# Mutating a nanobody against a cyclic nucleotide-binding domain

How does a binder grip a surface where greasy side chains lie among exposed backbone and scattered charges? It must cover the nonpolar parts while compensating any polar group it takes away from water. That is the problem posed by these strands and loops of a cyclic nucleotide-binding domain-containing protein from Alphaproteobacteria.

Target: MKLPLPVDQFIRHQPRLVISQGLPVISAGIATDQAYYLMSGKAKDISASRVKKAFDAGDMISFVAFLALDSYATDVIAKTRCEVLAIPRHVIEDQWGSEDIASWVFACSMASDVVKKQNPTMVDYVK

Starting nanobody: QVQLQESGGGLVQPGGSLRLSCAASGRISSTYLMSWFRQAPGKEREFVATARWSSDNTFYADSVQGRFTVSRDNAKNTVYLQMNSLKPEDTAVYYCAIKDVRYPSEEYLYWGQGTQVTVSS

Backbone model:
Amino acid sequence: MKLPLPVDQFIRHQPRLVISQGLPVISAGIATDQAYYLMSGKAKDISASRVKKAFDAGDMISFVAFLALDSYATDVIAKTRCEVLAIPRHVIEDQWGSEDIASWVFACSMASDVVKKQNPTMVDYVK
Amino acid sequence: QVQLQESGGGLVQPGGSLRLSCAASGRISSTYLMSWFRQAPGKEREFVATARWSSDNTFYADSVQGRFTVSRDNAKNTVYLQMNSLKPEDTAVYYCAIKDVRYPSEEYLYWGQGTQVTVSS
């Protein structure tokens, strides 16, 4: 999922993380307290049930899970050396919600529906 | 307080196979990511493969994909690297390492001492 153009400006003020090949960007069971934006490199969701979950520069990594779940559900590994921004939840909520609360509520609702349809066993973990 | 010991290295002809073991002493947490690295003389350490201790999720470097397989035996606290169709380019000291996925640091918590693999005709 790509960020809307206006949000890109706020990403520049978040701390950068350098993640070496083979290390996790996102791990299953870790709280969705932060969203992750891929600045450079390539990352891959290595869960056996999810083919074609690759991420390139400009992608928000597993953003549907961030919006819909209290904890990430899959492991995403740096396929190459990656630079990522770790964006605290409140930064995204404050910026998006303060500018367009209806759009934010809609995005969270759609993410919840996607998770429920793709993973019926995860219904109990959807916000 | 985890100690790692690799074994199973040796000399093998091109096209051959070896199985490396990485035995861990101490408690292995479900949040651990166990990885294999290798280092040839004069080269930088290179990522080979990784597996989550608590799941079947695995990931391989492109250079070994399809030839190497990571597996684990939780009862023995041991991770294996099955290496098939070995090439001279696979010659290196192989290390296993543990990362705790709960912490964002790039540093691995524990490293083994290494086992030599030599592929030569």

All structures and outcomes here come from computation, and no affinity has been measured. Numbering runs sequentially along each chain, not by an antibody scheme. Each candidate mutates the reference, the best binder so far, and is compared with it.

## F59I

Q: Imagine a binder differing from the reference only by F59I. How would its predicted affinity compare?

A: It is predicted to be far lower. In CDR2, F59 rests against the target's I46, I77 and K79. With isoleucine, the binder cannot be placed reliably. Both residues are hydrophobic, so the ring's breadth or reach probably matters.

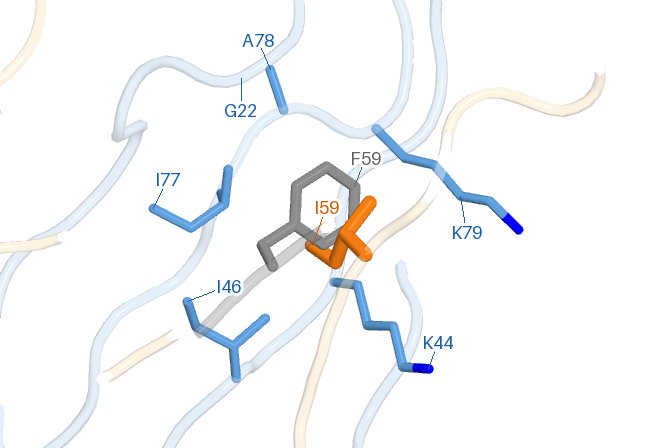
F59I near target I46, I77 and K79, with the old side chain gray, the new one orange and target residues blue. In every panel, a dashed line is a polar contact in that particular model; the discussion ignores those that don't recur across predictions.

## Y108W

Q: How does predicted binding shift, if at all, with Y108W?

A: It hardly shifts, and the reference stays. Y108 in CDR3 touches the target's L23, while tryptophan finds no lasting contact. That contact therefore seems dispensable.

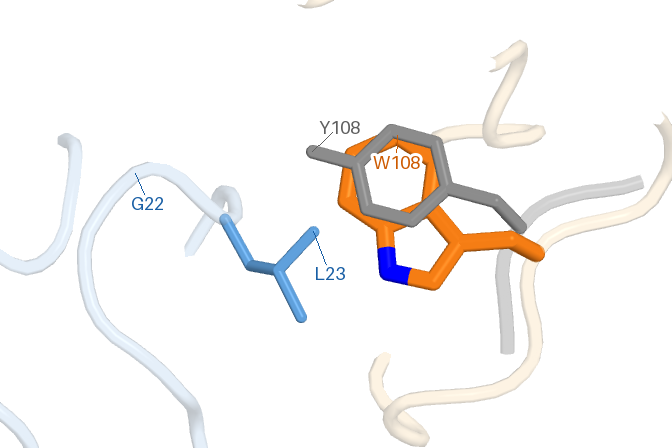
Y108W beside target G22 and L23.

## N57R

Q: If we introduce N57R, should we expect improvement?

A: No, expect a steep decline. N57 in CDR2 lies against the target's I46 and hydrogen-bonds to its D75. Arginine could in principle pair with that aspartate, but the docking becomes uncertain. It may be too long for the space.

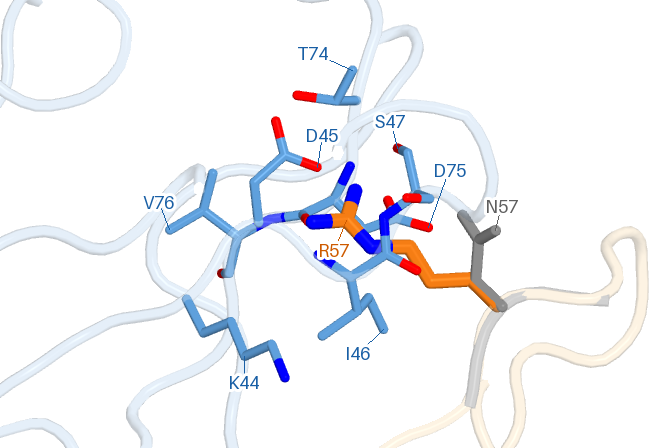
N57R laid onto the earlier pose, near target I46, S47 and D75.

## N57V and E106Y

Q: With N57V and E106Y together, is the modelled binder stronger or weaker?

A: Weaker, in the model, with no dependable pose. Valine cannot reproduce N57's hydrogen bond to the target's D75. Tyrosine replaces an acidic CDR3 residue lying against the target's L23. Either mutation, or both, could be responsible.

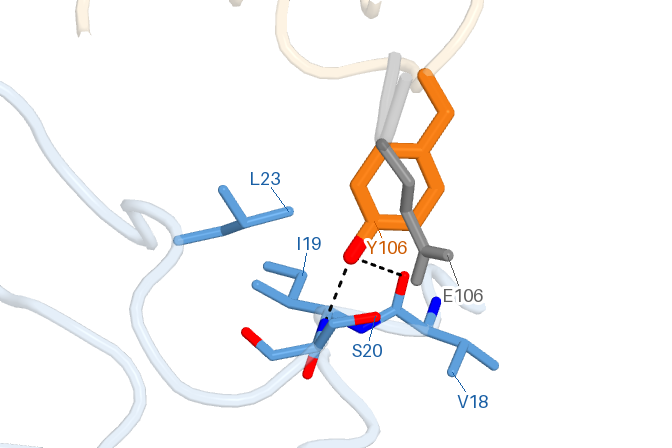
E106Y near target V18, I19, S20 and L23.

## F59V

Q: Is F59V predicted to strengthen or weaken binding?

A: It is predicted to weaken it greatly, leaving the binder's placement unresolved. Valine is smaller still than isoleucine. The two results suggest that short, branched side chains cannot cover the target's I46 and I77 as the ring does.

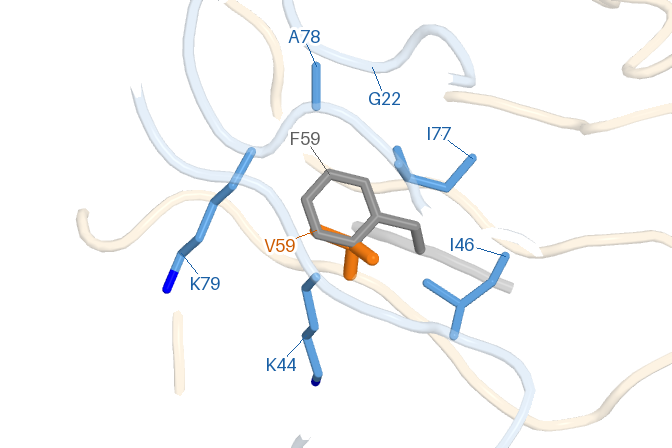
F59V near target I46, I77 and K79.

## E106R

Q: Suppose only E106R is made. How does computed affinity compare?

A: It comes out far lower, with no trustworthy docking. E106's contact with the target's L23 does not explain so large an effect. Reversing the charge may be the trouble, since the site includes the target's positively charged R81.

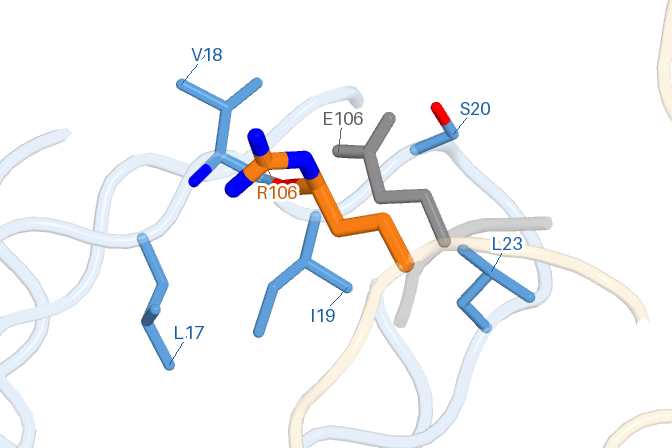
E106R near target V18, I19, S20 and L23.

## S55Y

Q: Which way, if any, does S55Y move predicted binding?

A: Predicted binding moves down. S55 in CDR2 only grazes the target's D75, yet tyrosine leaves the pose in doubt. A small hydroxyl-bearing residue may fit beside this carboxylate where a bulky ring does not.

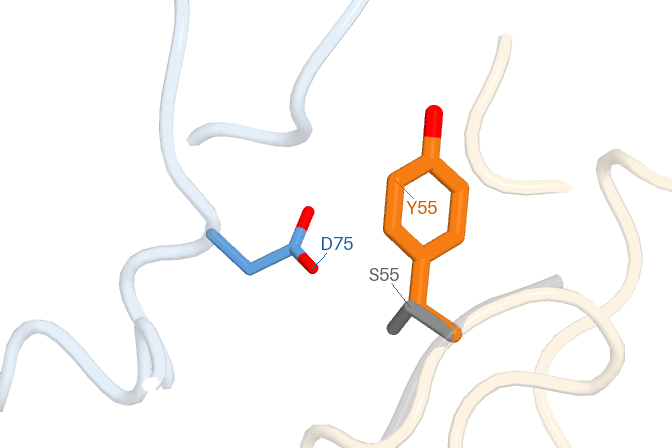
S55Y beside target D75.

## Y108F

Q: Should we expect Y108F to improve the binder?

A: No, expect no meaningful change. Phenylalanine keeps tyrosine's contact with the target's L23, so the hydroxyl appears to contribute little. The starting design remains the reference.

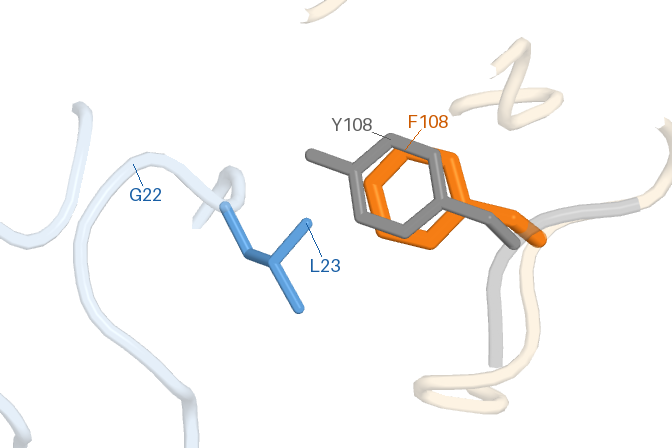
Y108F beside target G22 and L23.

## Y108L

Q: Would you call the Y108L binder stronger or weaker in the model?

A: Stronger, as modelled, and it becomes the reference. Leucine gives up tyrosine's contact with the target's L23 and makes no steady replacement, so the contacts do not explain the gain. A nonaromatic residue may let CDR3 settle differently.

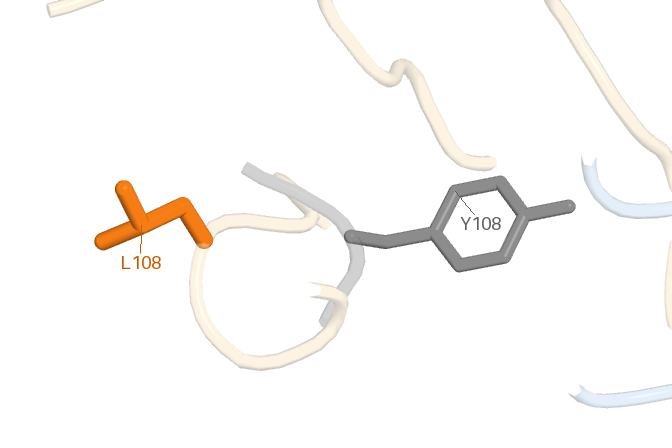
Y108L, with the old binder laid onto the new pose and no target residue close enough to draw.

## S35D

Q: Does the prediction have S35D strengthening or weakening binding?

A: It predicts much weaker binding and no settled pose. S35 in CDR1 brushes the target's G22 and L23. Aspartate probably pays to shed water there, with no positive charge on those residues to compensate.

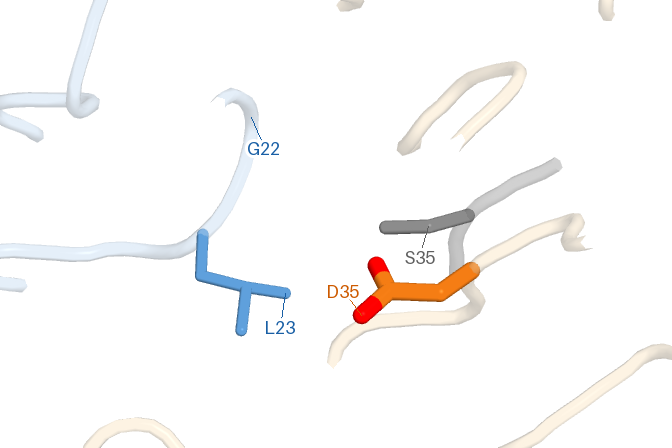
S35D near target G22 and L23.

## T50E and L109P

Q: Picture the reference carrying T50E and L109P. How would predicted affinity compare?

A: Far lower, by prediction, and the docking is unreliable. T50 in CDR2 lightly touches the target's G22, while L109 in CDR3 has no regular contact. Glutamate may bury a charge and proline may distort the loop, but their effects cannot be separated.

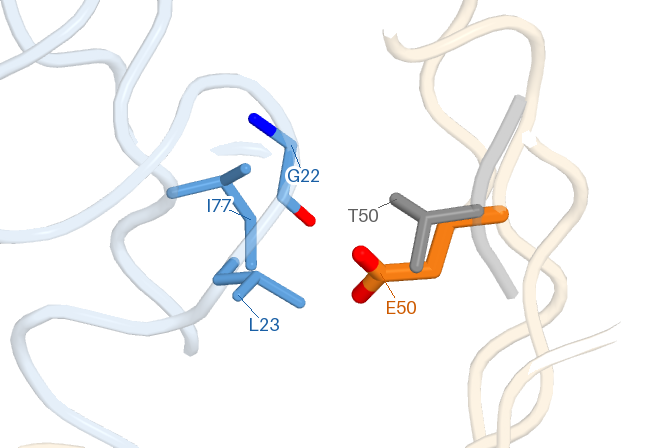
T50E laid onto the earlier pose, near target G22, L23 and I77.

## R52M

Q: How does computed binding shift, if at all, with R52M?

A: Computed binding shifts upward, making this the new reference. R52 in CDR2 forms a salt bridge with the target's D75. Methionine instead nestles against the target's P24, D75 and I77. A flexible, nonpolar chain apparently suits this largely hydrophobic spot better than a charged one.

Elsewhere, binder F37 meets target S20, binder P104 meets target Y36, and binder T50 hydrogen-bonds to the backbone of target G22. Binder K99 loses touch with target P24.

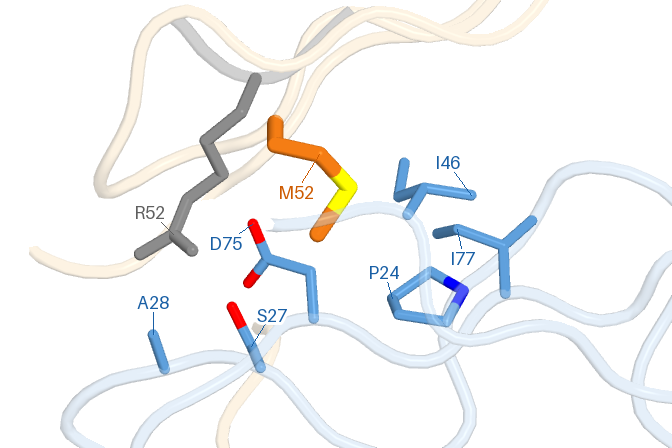
R52M among target P24, I46, D75 and I77.

## M52W and N57F

Q: If we introduce M52W and N57F, should we expect improvement?

A: No, expect a large decline. Tryptophan touches the target's I46 and I77 but gives up methionine's contacts with P24 and D75. Phenylalanine lies against the target's I46 and D75 without asparagine's hydrogen bond. Binder F37 and V101 also lose target L23 and I30, respectively. The rings may crowd the site, though neither can be blamed alone.

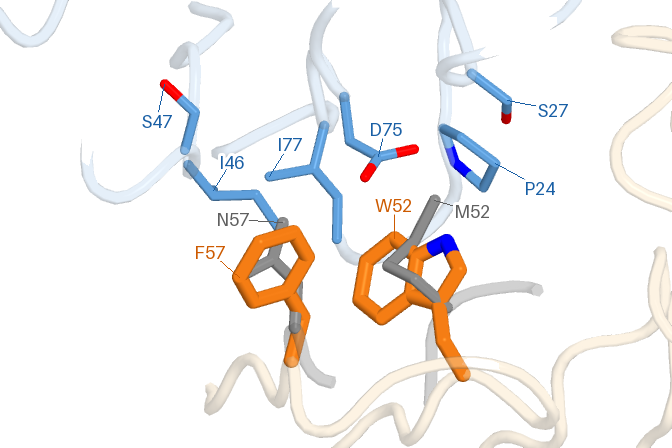
M52W and N57F near target P24, I46, D75 and I77.

## R102H

Q: Does R102H make the modelled binder stronger or weaker?

A: The modelled binder is weaker. Both residues at this CDR3 position touch the target's I30, but binder F37, V101 and E106 lose their respective contacts with target S20, I30 and I19. Arginine may help position the loop.

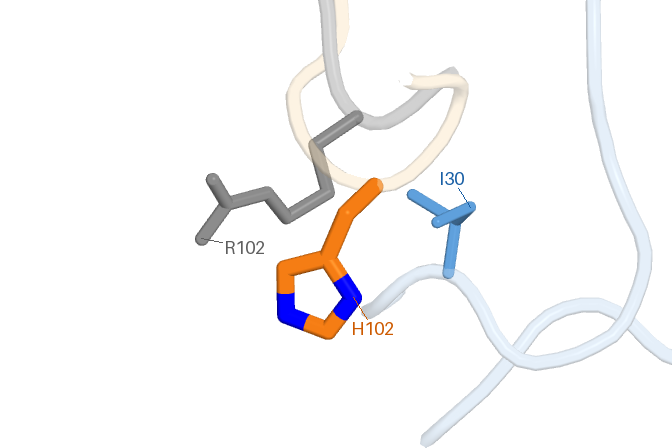
R102H beside target I30.

## W53E

Q: Is W53E predicted to strengthen or weaken binding?

A: Neither; predicted binding stays about the same. W53 in CDR2 just skims the target's S27 and A28, and glutamate makes no stable contact. Binder F37, M52 and E106 lose target S20, I77 and I19, respectively, at little apparent cost. The reference keeps W53.

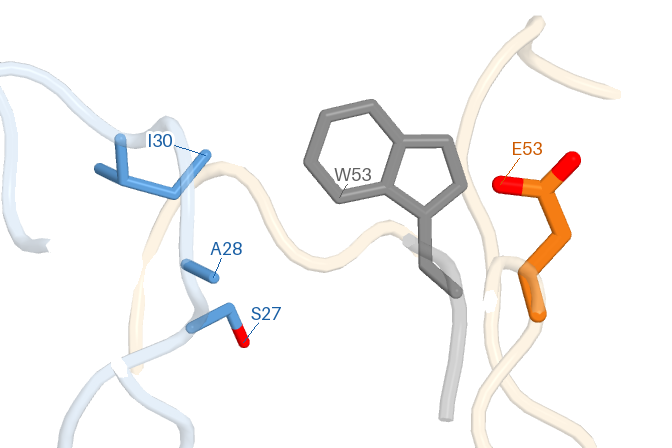
W53E near target S27, A28 and I30.

## S54Q

Q: Imagine S54Q as the only difference. How would computed affinity compare?

A: It comes out comparable, so S54 stays. This CDR2 serine grazes the target's A28 and D75, whereas glutamine grazes A28 and G29. Binder W53 gains target G29, while binder F37 and R102 lose target S20 and I30. There seems to be room for either polar residue.

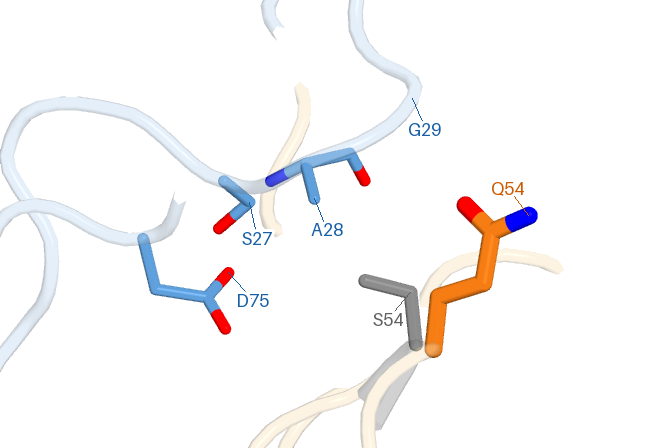
S54Q near target A28, G29 and D75.

## L33I and K99H

Q: How does predicted binding respond to L33I and K99H together?

A: Predicted binding rises, and both enter the reference. Position 33 in CDR1 still touches the target's P24, and position 99 in CDR3 still touches its L23. Binder W53, P104 and S105 gain target G29, I19 and L17, respectively. Binder T50 loses its hydrogen bond to target G22, and binder P104 and E106 lose target Y36 and I19.

Isoleucine may fit the proline differently, and histidine, often neutral, may suit a leucine neighbour better than lysine does. Neither is tested alone, so the credit belongs to the pair.

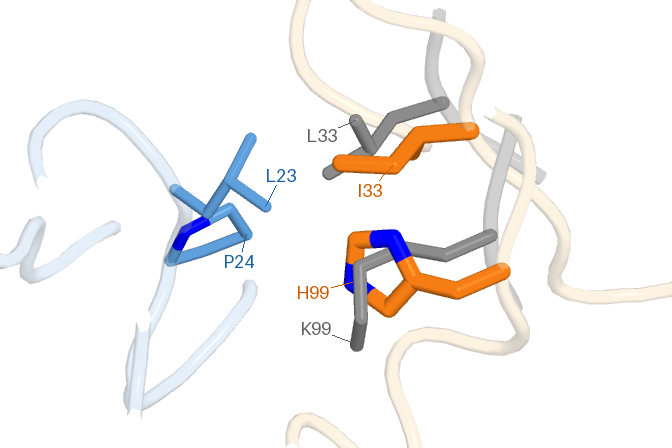
L33I and K99H beside target L23 and P24.

## I33R

Q: Should we expect improvement from I33R?

A: No, expect a sharp decline. Arginine loses isoleucine's contact with the target's P24. Binder W53 and R102 lose target G29 and I30, and binder S54 loses a hydrogen bond to the backbone of target A28. A long, charged chain seems a poor partner for the nonpolar proline ring.

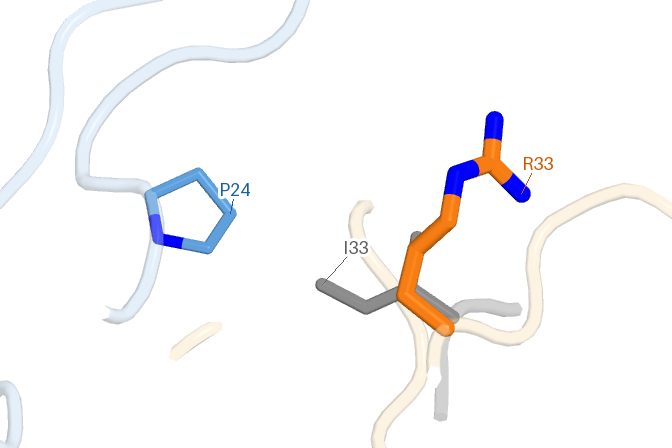
I33R beside target P24.

## The resulting design

The best design carries L33I, R52M, K99H and Y108L. Its predicted binding is far better than the starting nanobody's, and its interface is modelled with confidence.

Final sequence: QVQLQESGGGLVQPGGSLRLSCAASGRISSTYIMSWFRQAPGKEREFVATAMWSSDNTFYADSVQGRFTVSRDNAKNTVYLQMNSLKPEDTAVYYCAIHDVRYPSEELLYWGQGTQVTVSS

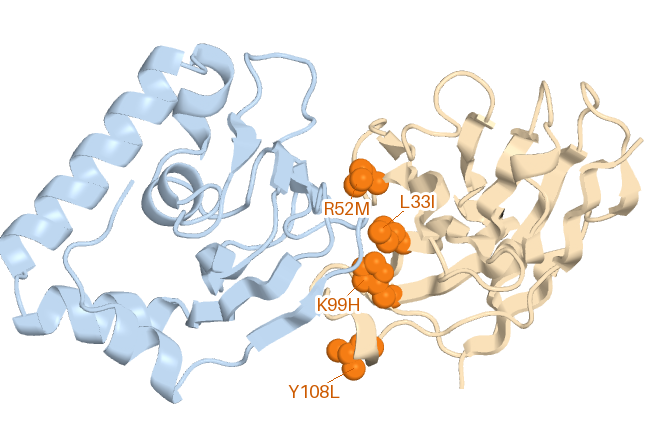
The final complex, with the target pale blue, the binder pale orange and side chains that differ from the start as orange spheres.

## What this target wants

The predictions favor nonpolar cover for the target's L23, P24, I46 and I77. Binder F59 supplies an aromatic face, M52 a flexible chain and I33 a compact hydrophobic one. H99 and the framework residues F37 and F47 meet target L23, although those phenylalanines are never varied. Binder V101 and R102 cover target I30, with arginine preferred to histidine at 102.

Around this cover, the models favor well-placed polar groups. The binder's small S55 and N57 hydrogen-bond to target D75. Binder E106 pairs backbones with target V18, hydrogen-bonds to S20 and forms a salt bridge with R81, which argues for keeping it acidic. Binder positions 53 and 54 tolerate the substitutions tried, and 108 prefers leucine to aromatic residues.

The predictions advise against short branched residues at binder position 59, tyrosine at 55, aspartate at 35, and arginine at 33, 57 or 106. They also disfavor N57V with E106Y, T50E with L109P, and M52W with N57F, though only as pairs.